A phenylalanine stands out from a helix of the target, a response regulator from Sphingomonas, with a tyrosine one turn away and a proline-bearing loop nearby.

Target sequence: MPGVTKPLAGQLIVQIEDDSFLANYVGETVASAGAQIIGPARNADEGARLIQRLRVKPNAILVSATIFGVAETCLARALADLDAPVLLVRKDQRRREPPFPYAAVLTLPFAAHQVVDSLSKLRVVAGSRPACPKAIGGSLTPA

The starting design is a helical minibinder of 74 residues: MSEAWEKIIRKVYRELKETFKRIGKEDRDEVRREFEEELPELMRELRPEVSPEELVNIEEMLRDMYELSAAKAN

The two are predicted to dock like this:
Amino acid sequence: MPGVTKPLAGQLIVQIEDDSFLANYVGETVASAGAQIIGPARNADEGARLIQRLRVKPNAILVSATIFGVAETCLARALADLDAPVLLVRKDQRRREPPFPYAAVLTLPFAAHQVVDSLSKLRVVAGSRPACPKAIGGSLTPA
Amino acid sequence: MSEAWEKIIRKVYRELKETFKRIGKEDRDEVRREFEEELPELMRELRPEVSPEELVNIEEMLRDMYELSAAKAN
Repeated sequence: MPGVTKPLAGQLIVQIEDDSFLANYVGETVASAGAQIIGPARNADEGARLIQRLRVKPNAILVSATIFGVAETCLARALADLDAPVLLVRKDQRRREPPFPYAAVLTLPFAAHQVVDSLSKLRVVAGSRPACPKAIGGSLTPA
Repeated sequence: MSEAWEKIIRKVYRELKETFKRIGKEDRDEVRREFEEELPELMRELRPEVSPEELVNIEEMLRDMYELSAAKAN
């Protein structure tokens, strides 16, 4: 019997992904690894609203690099307020930086175990210290 | 490169989509045989478009998708 605890058991993962192929592949991978997945949100505005409705802090947020656009400030603010680690999903190696911080990146093409491994590493880091960073407001004293 | 990657992924998805639909609906050995016949042809078409390491990852991704779909159907 494969009675080993699934590597993402007990995790809550949010997915913000506009590509239906990737949404399905990554979503099934994460679910098969034992996590609950919320989403996919199909664009930045849906992503921001999804995050704003969350009742609990997710363990990680998967965000496609192609998702940001005119609504990027709304998503970036929602991500900052939530303070959950972001795993960026990117289609190429180009240096386009999203308008929000991220903890790790997966660049296509990637295998399912790479998705799981990346999320597992974020859990270890997040479990160490990720309370809400109360310093965000304090360090931005208005000029 | 990202544009070629998107076209390649869409082609791969389209060509394997019918095989994936049949998982759990038809004989498991027959569906697996068809997947195993189709995959090398797709890898051959992709080889000039990607690095050897990327090609390995794409093949693993497609095999992962097959196994996940097969497990879900059971």

That phenylalanine is the target's F21, its neighbor is Y25, and the loop runs from L108 to A111. Below, edited residues always belong to the binder, and the residues they touch belong to the target. All structures and changes in binding are predicted, not measured.

The binder's W5 rests against the target's L108 and P109, and M61 against F21 and Y25. What does W5->M/M61->T do to the starting design? It is predicted to impair binding, and the mutant cannot be placed reliably. Both side chains shrink, which may leave nonpolar surface uncovered.

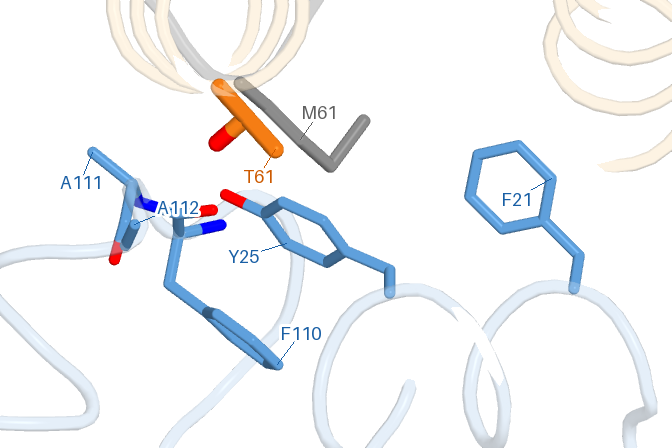
M61->T laid onto the earlier pose near F21 and Y25, with the old side chain gray, the new one orange and target residues blue. In every panel, a dashed line is a polar contact in that particular model; the discussion ignores those that don't recur across predictions.

Y13 touches the target's F21, as does M61. How does Y13->W/M61->K fare? The modelled interaction gets weaker, with no dependable pose. Lysine would bring a charge among aromatic rings, though the bulkier tryptophan could also be responsible.

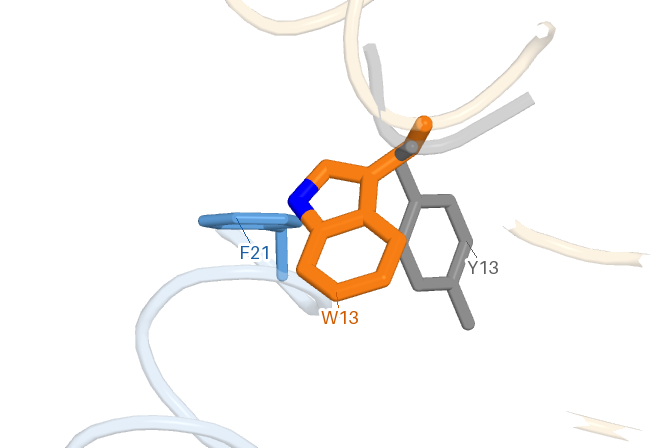
Y13->W laid onto the earlier pose beside the target's F21.

N57 and D64 hydrogen-bond to the target's backbone at P109 and A112, respectively. What follows from N57->L/D64->L? This mutant is expected to be a weaker binder. Its position is uncertain, but leucine side chains cannot make either bond, a plausible cost.

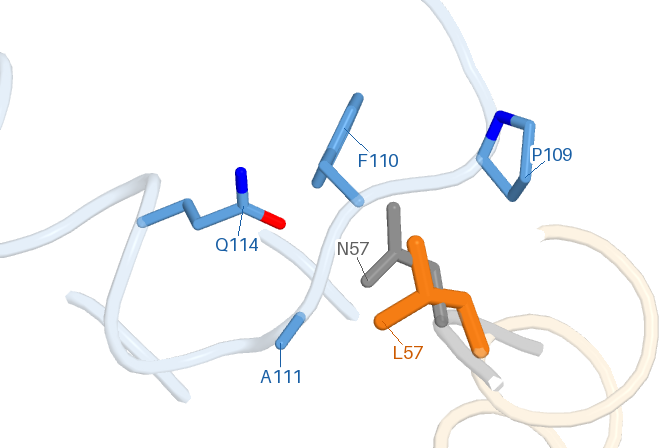
N57->L near the target's P109, F110, A111 and Q114.

E54 lies against the target's P109, alongside N57. What is the effect of E54->F/N57->D? The pair is computed to be unfavorable and yields no trustworthy pose. Aspartate lacks asparagine's hydrogen-bond donor, and phenylalanine may fit poorly at the loop.

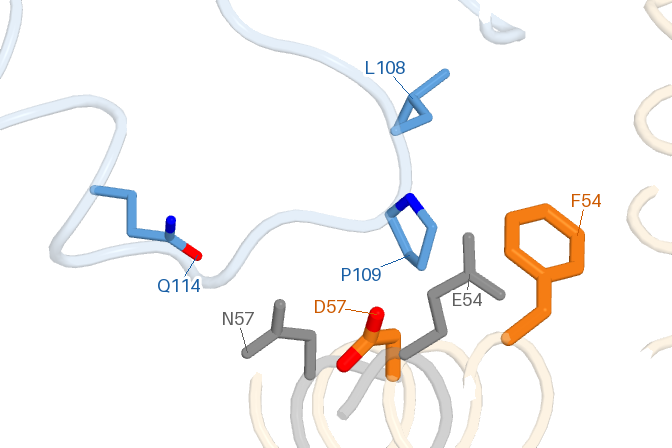
E54->F/N57->D beside the target's L108, P109 and Q114.

E6 forms a salt bridge with the target's K91, while D64 holds the backbone of A112. How does E6->D/D64->I compare? It is predicted to be damaging, and the docking is unresolved. Isoleucine, like leucine, gives up the hydrogen bond, but the shorter acid at position 6 may contribute too.

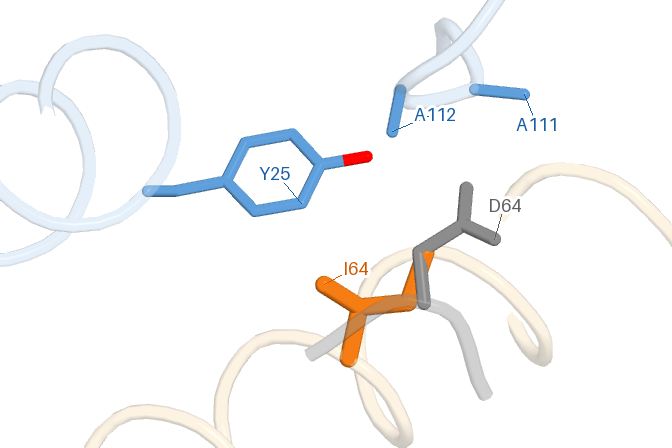
D64->I near the target's Y25, A111 and A112.

E60 touches the target's A111 and hydrogen-bonds to H113. What if it changes along with K91's partner, in E6->D/E60->N? The modelled interaction weakens, again without a reliable pose. Each shortened side chain might fall short of its partner.

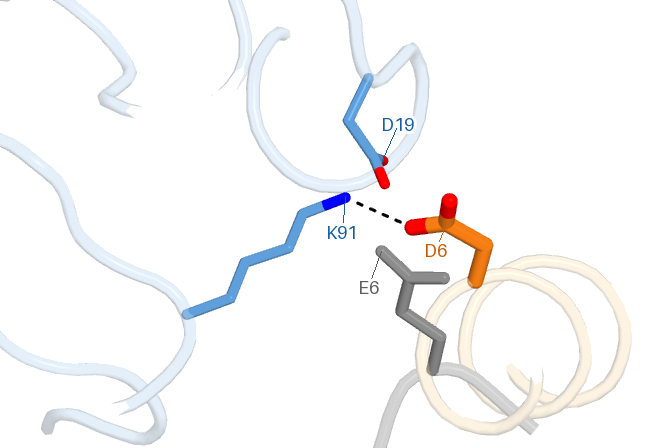
E6->D near the target's D19 and K91.

M65 lies across the target's F21 and Y25, and E54 meets P109. What comes of E54->D/M65->I? This mutant is expected to be a far stronger binder and becomes the running best. Both new residues keep the old partners, but the binder shifts. Its E6 loses the bridge to K91, while its R10 pairs with the target's D19 and leans on F21, despite nearing the positive K91. The shorter side chains may allow a better seating, though neither can be credited alone.

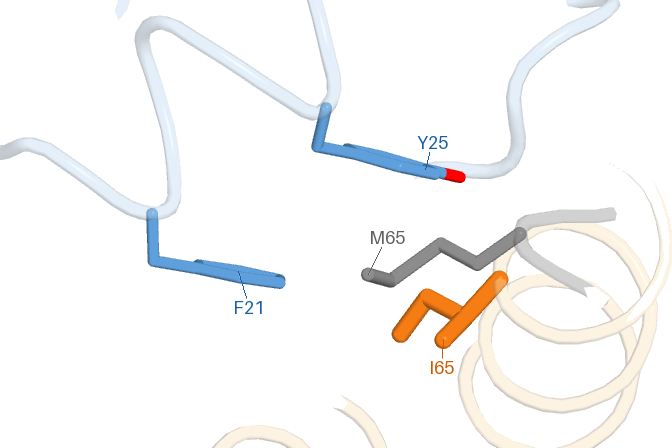
M65->I beside the target's F21 and Y25.

In this new running best, I9 touches the target's F21 and D54 touches P109. How does I9->V/D54->E turn out? It is predicted to impair binding severely. Both residues keep their partners, so the contacts do not explain the drop. Restoring glutamate may undo part of the previous gain.

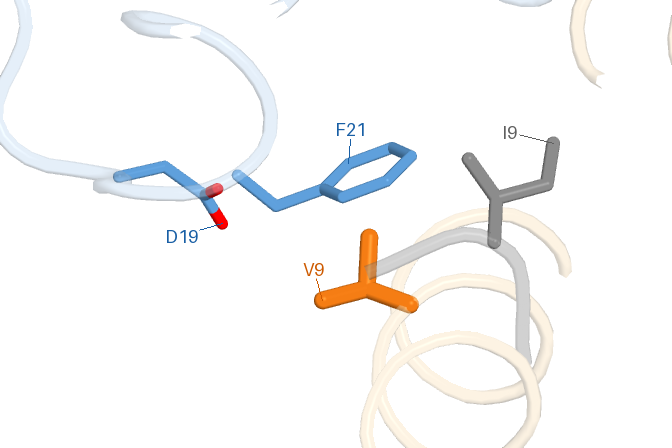
I9->V near the target's D19 and F21, with the old binder laid onto the new pose.

Neither E41, in the binder's second helix, nor V56, in its third, steadily touches the target. What does E41->K/V56->A do? The modelled interaction gets much weaker. The new residues also stay clear, yet the binder's R10, Y13 and M61 lose contacts with the target's F21, N24 and L108, respectively. The effect is presumably indirect, perhaps through the arrangement of the helices.

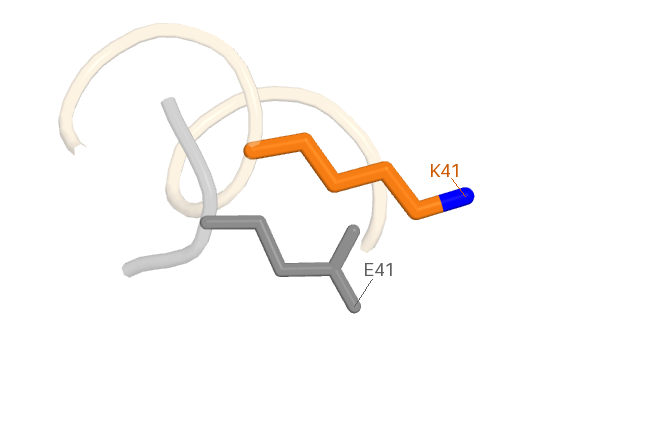
E41->K, with no target residue close enough to draw.

I9 and I65 both meet the target's F21, and I65 also meets Y25. What about I9->V/I65->N? The pair is predicted to be tolerated, about level with the running best, which stays. V9 keeps F21 and N65 keeps only Y25, while the binder's E6 regains K91 and N57 reaches F110. Since valine is accepted here, the earlier drop may owe more to D54->E, although compensation in this mutant is possible.

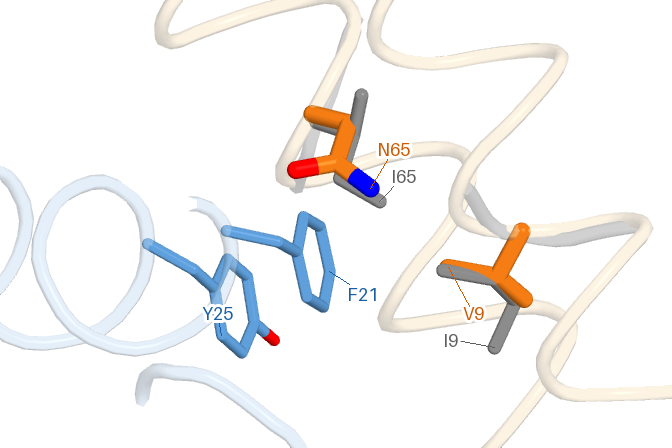
I9->V/I65->N beside the target's F21 and Y25.

E6 only grazes the target's K91, while Y13 touches F21 and hydrogen-bonds to N24. Where does E6->Q/Y13->V lead? It is computed to be highly unfavorable. Q6 still grazes K91, and V13 keeps F21 without the hydrogen bond. The binder's R10 and M61 both leave F21, suggesting that the tyrosine helps organize this patch, though its effect is not isolated.

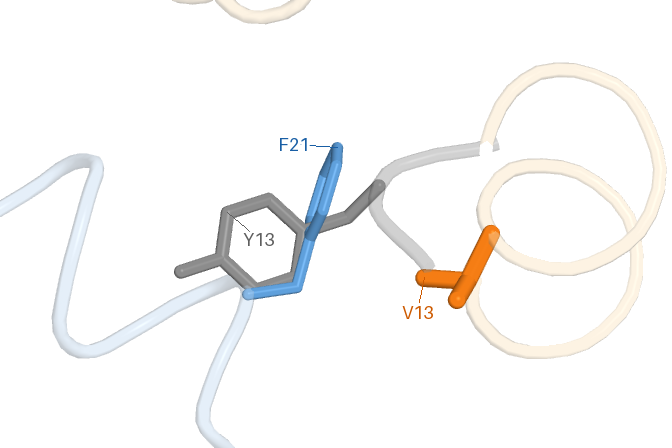
Y13->V beside the target's F21, with the old binder laid onto the new pose.

The binder's R28, in its second helix, and L62, in its third, have no lasting target contact. What happens with R28->F/L62->F? The pair is predicted to improve binding and is carried forward as the running best. Neither phenylalanine engages the target. However, the binder's Y13 now lies against N24 and Y25 and moves its hydrogen bond from N24 to the target's E28, while I65 leaves F21. Altered packing within the binder may be responsible.

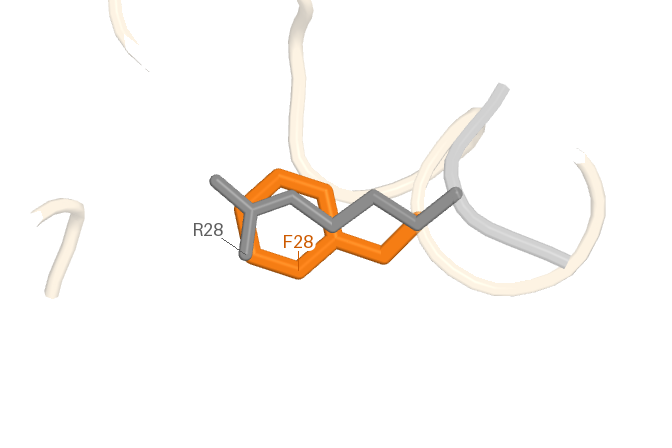
R28->F, with no target residue close enough to draw.

M61 now nestles among the target's F21, Y25, L108, P109 and F110, and K72 forms a salt bridge with the target's E28. How does M61->K/K72->H perform? It is expected to be a far weaker binder, with no credible pose. Burying lysine in that nonpolar pocket is probably costly, and histidine, usually uncharged, is a poor partner for glutamate.

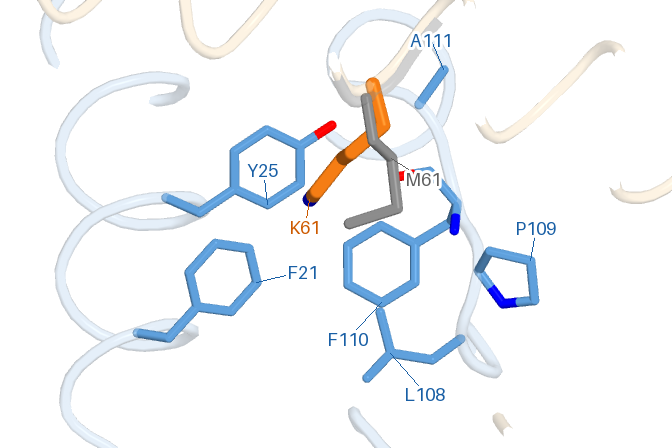
M61->K laid onto the earlier pose among the target's F21, Y25, L108, P109 and F110.

Y13 spans the target's F21, N24, Y25 and E28, whereas S51 sits in a binder loop without steady contact. What results from Y13->R/S51->T? The modelled interaction becomes far weaker. The pose shifts as R13 pairs with D19 and touches F21, and the binder's R10 loses both, while K72 settles against E28. The new salt bridge seems merely to replace an existing one, at the price of the tyrosine's broad contact.

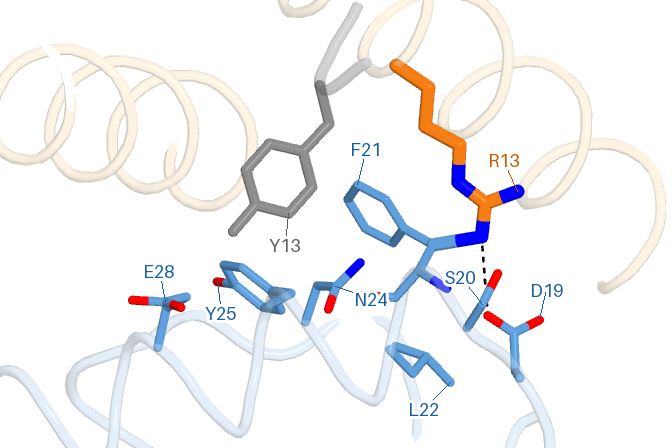
Y13->R near the target's D19, F21, N24, Y25 and E28.

I9 adjoins the target's F21, and E60 meets A111 and H113. What is the verdict on I9->F/E60->G? It is predicted to impair binding. F9 touches Y25 instead of F21, and G60 only brushes A111, with no bond to H113. The binder's M61 leaves F21, and its E6 nears the like-charged D19. The larger ring may disturb the fit, and glycine tends to loosen a helix.

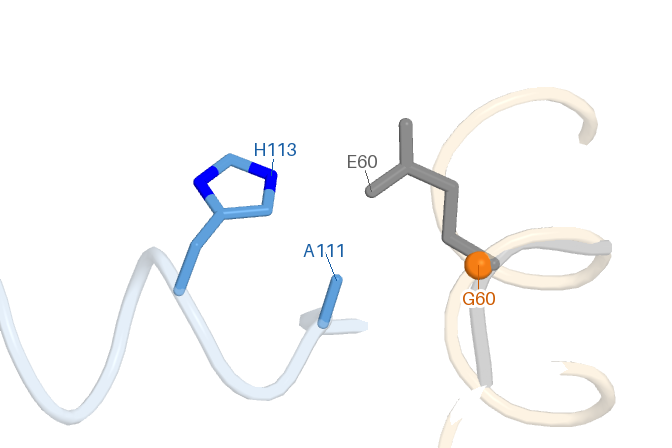
E60->G beside the target's A111 and H113.

W5 covers the target's L108 and P109, and Y13 lies along the helix bearing F21. What does W5->I/Y13->N bring? It is predicted to be very damaging. Neither replacement keeps steady contact, and the binder's K17 loses its salt bridge to the target's E28. The smaller side chains probably cannot reach across from the first helix.

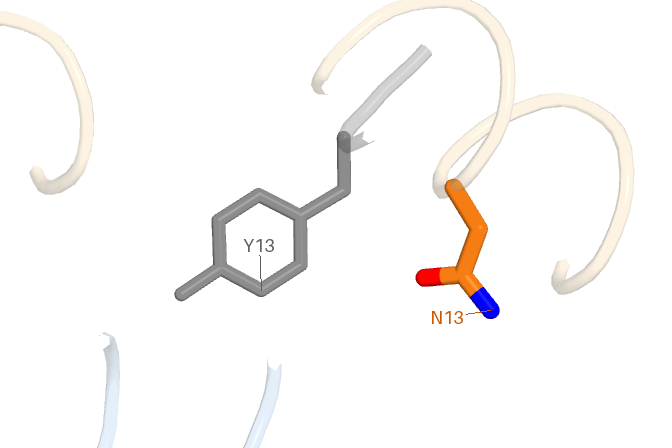
Y13->N, with the old binder laid onto the new pose and no target residue close enough to draw.

The best design overall carries R28->F/E54->D/L62->F/M65->I. It has a confidently modelled interface and is expected to be a far stronger binder than the start.

Final sequence: MSEAWEKIIRKVYRELKETFKRIGKEDFDEVRREFEEELPELMRELRPEVSPEDLVNIEEMFRDIYELSAAKAN

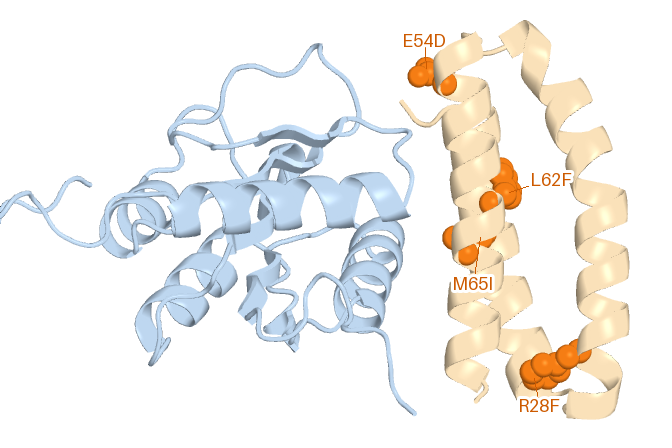
The final complex, with the target pale blue, the binder pale orange and side chains that differ from the start as orange spheres.

The predictions favor nonpolar cover for the target's F21, Y25 and the loop around P109: methionine at binder position 61, tryptophan at 5, a modest aliphatic residue at 9, and tyrosine at 13, whose hydroxyl also reaches the target's E28. Position 65 appears more forgiving, and aspartate seems preferable to glutamate at 54.

Around that center, they favor polar partners: the binder's N57 and D64 for the target's backbone, E60 for H113, R10 for D19, and K17 and K72 for E28. They argue against a charge at 61, smaller residues at 5 and 13, and nonpolar replacements for the backbone-binding pair, while residues away from the interface can matter in either direction. Because every mutant combines two edits, these preferences for individual positions remain inferences.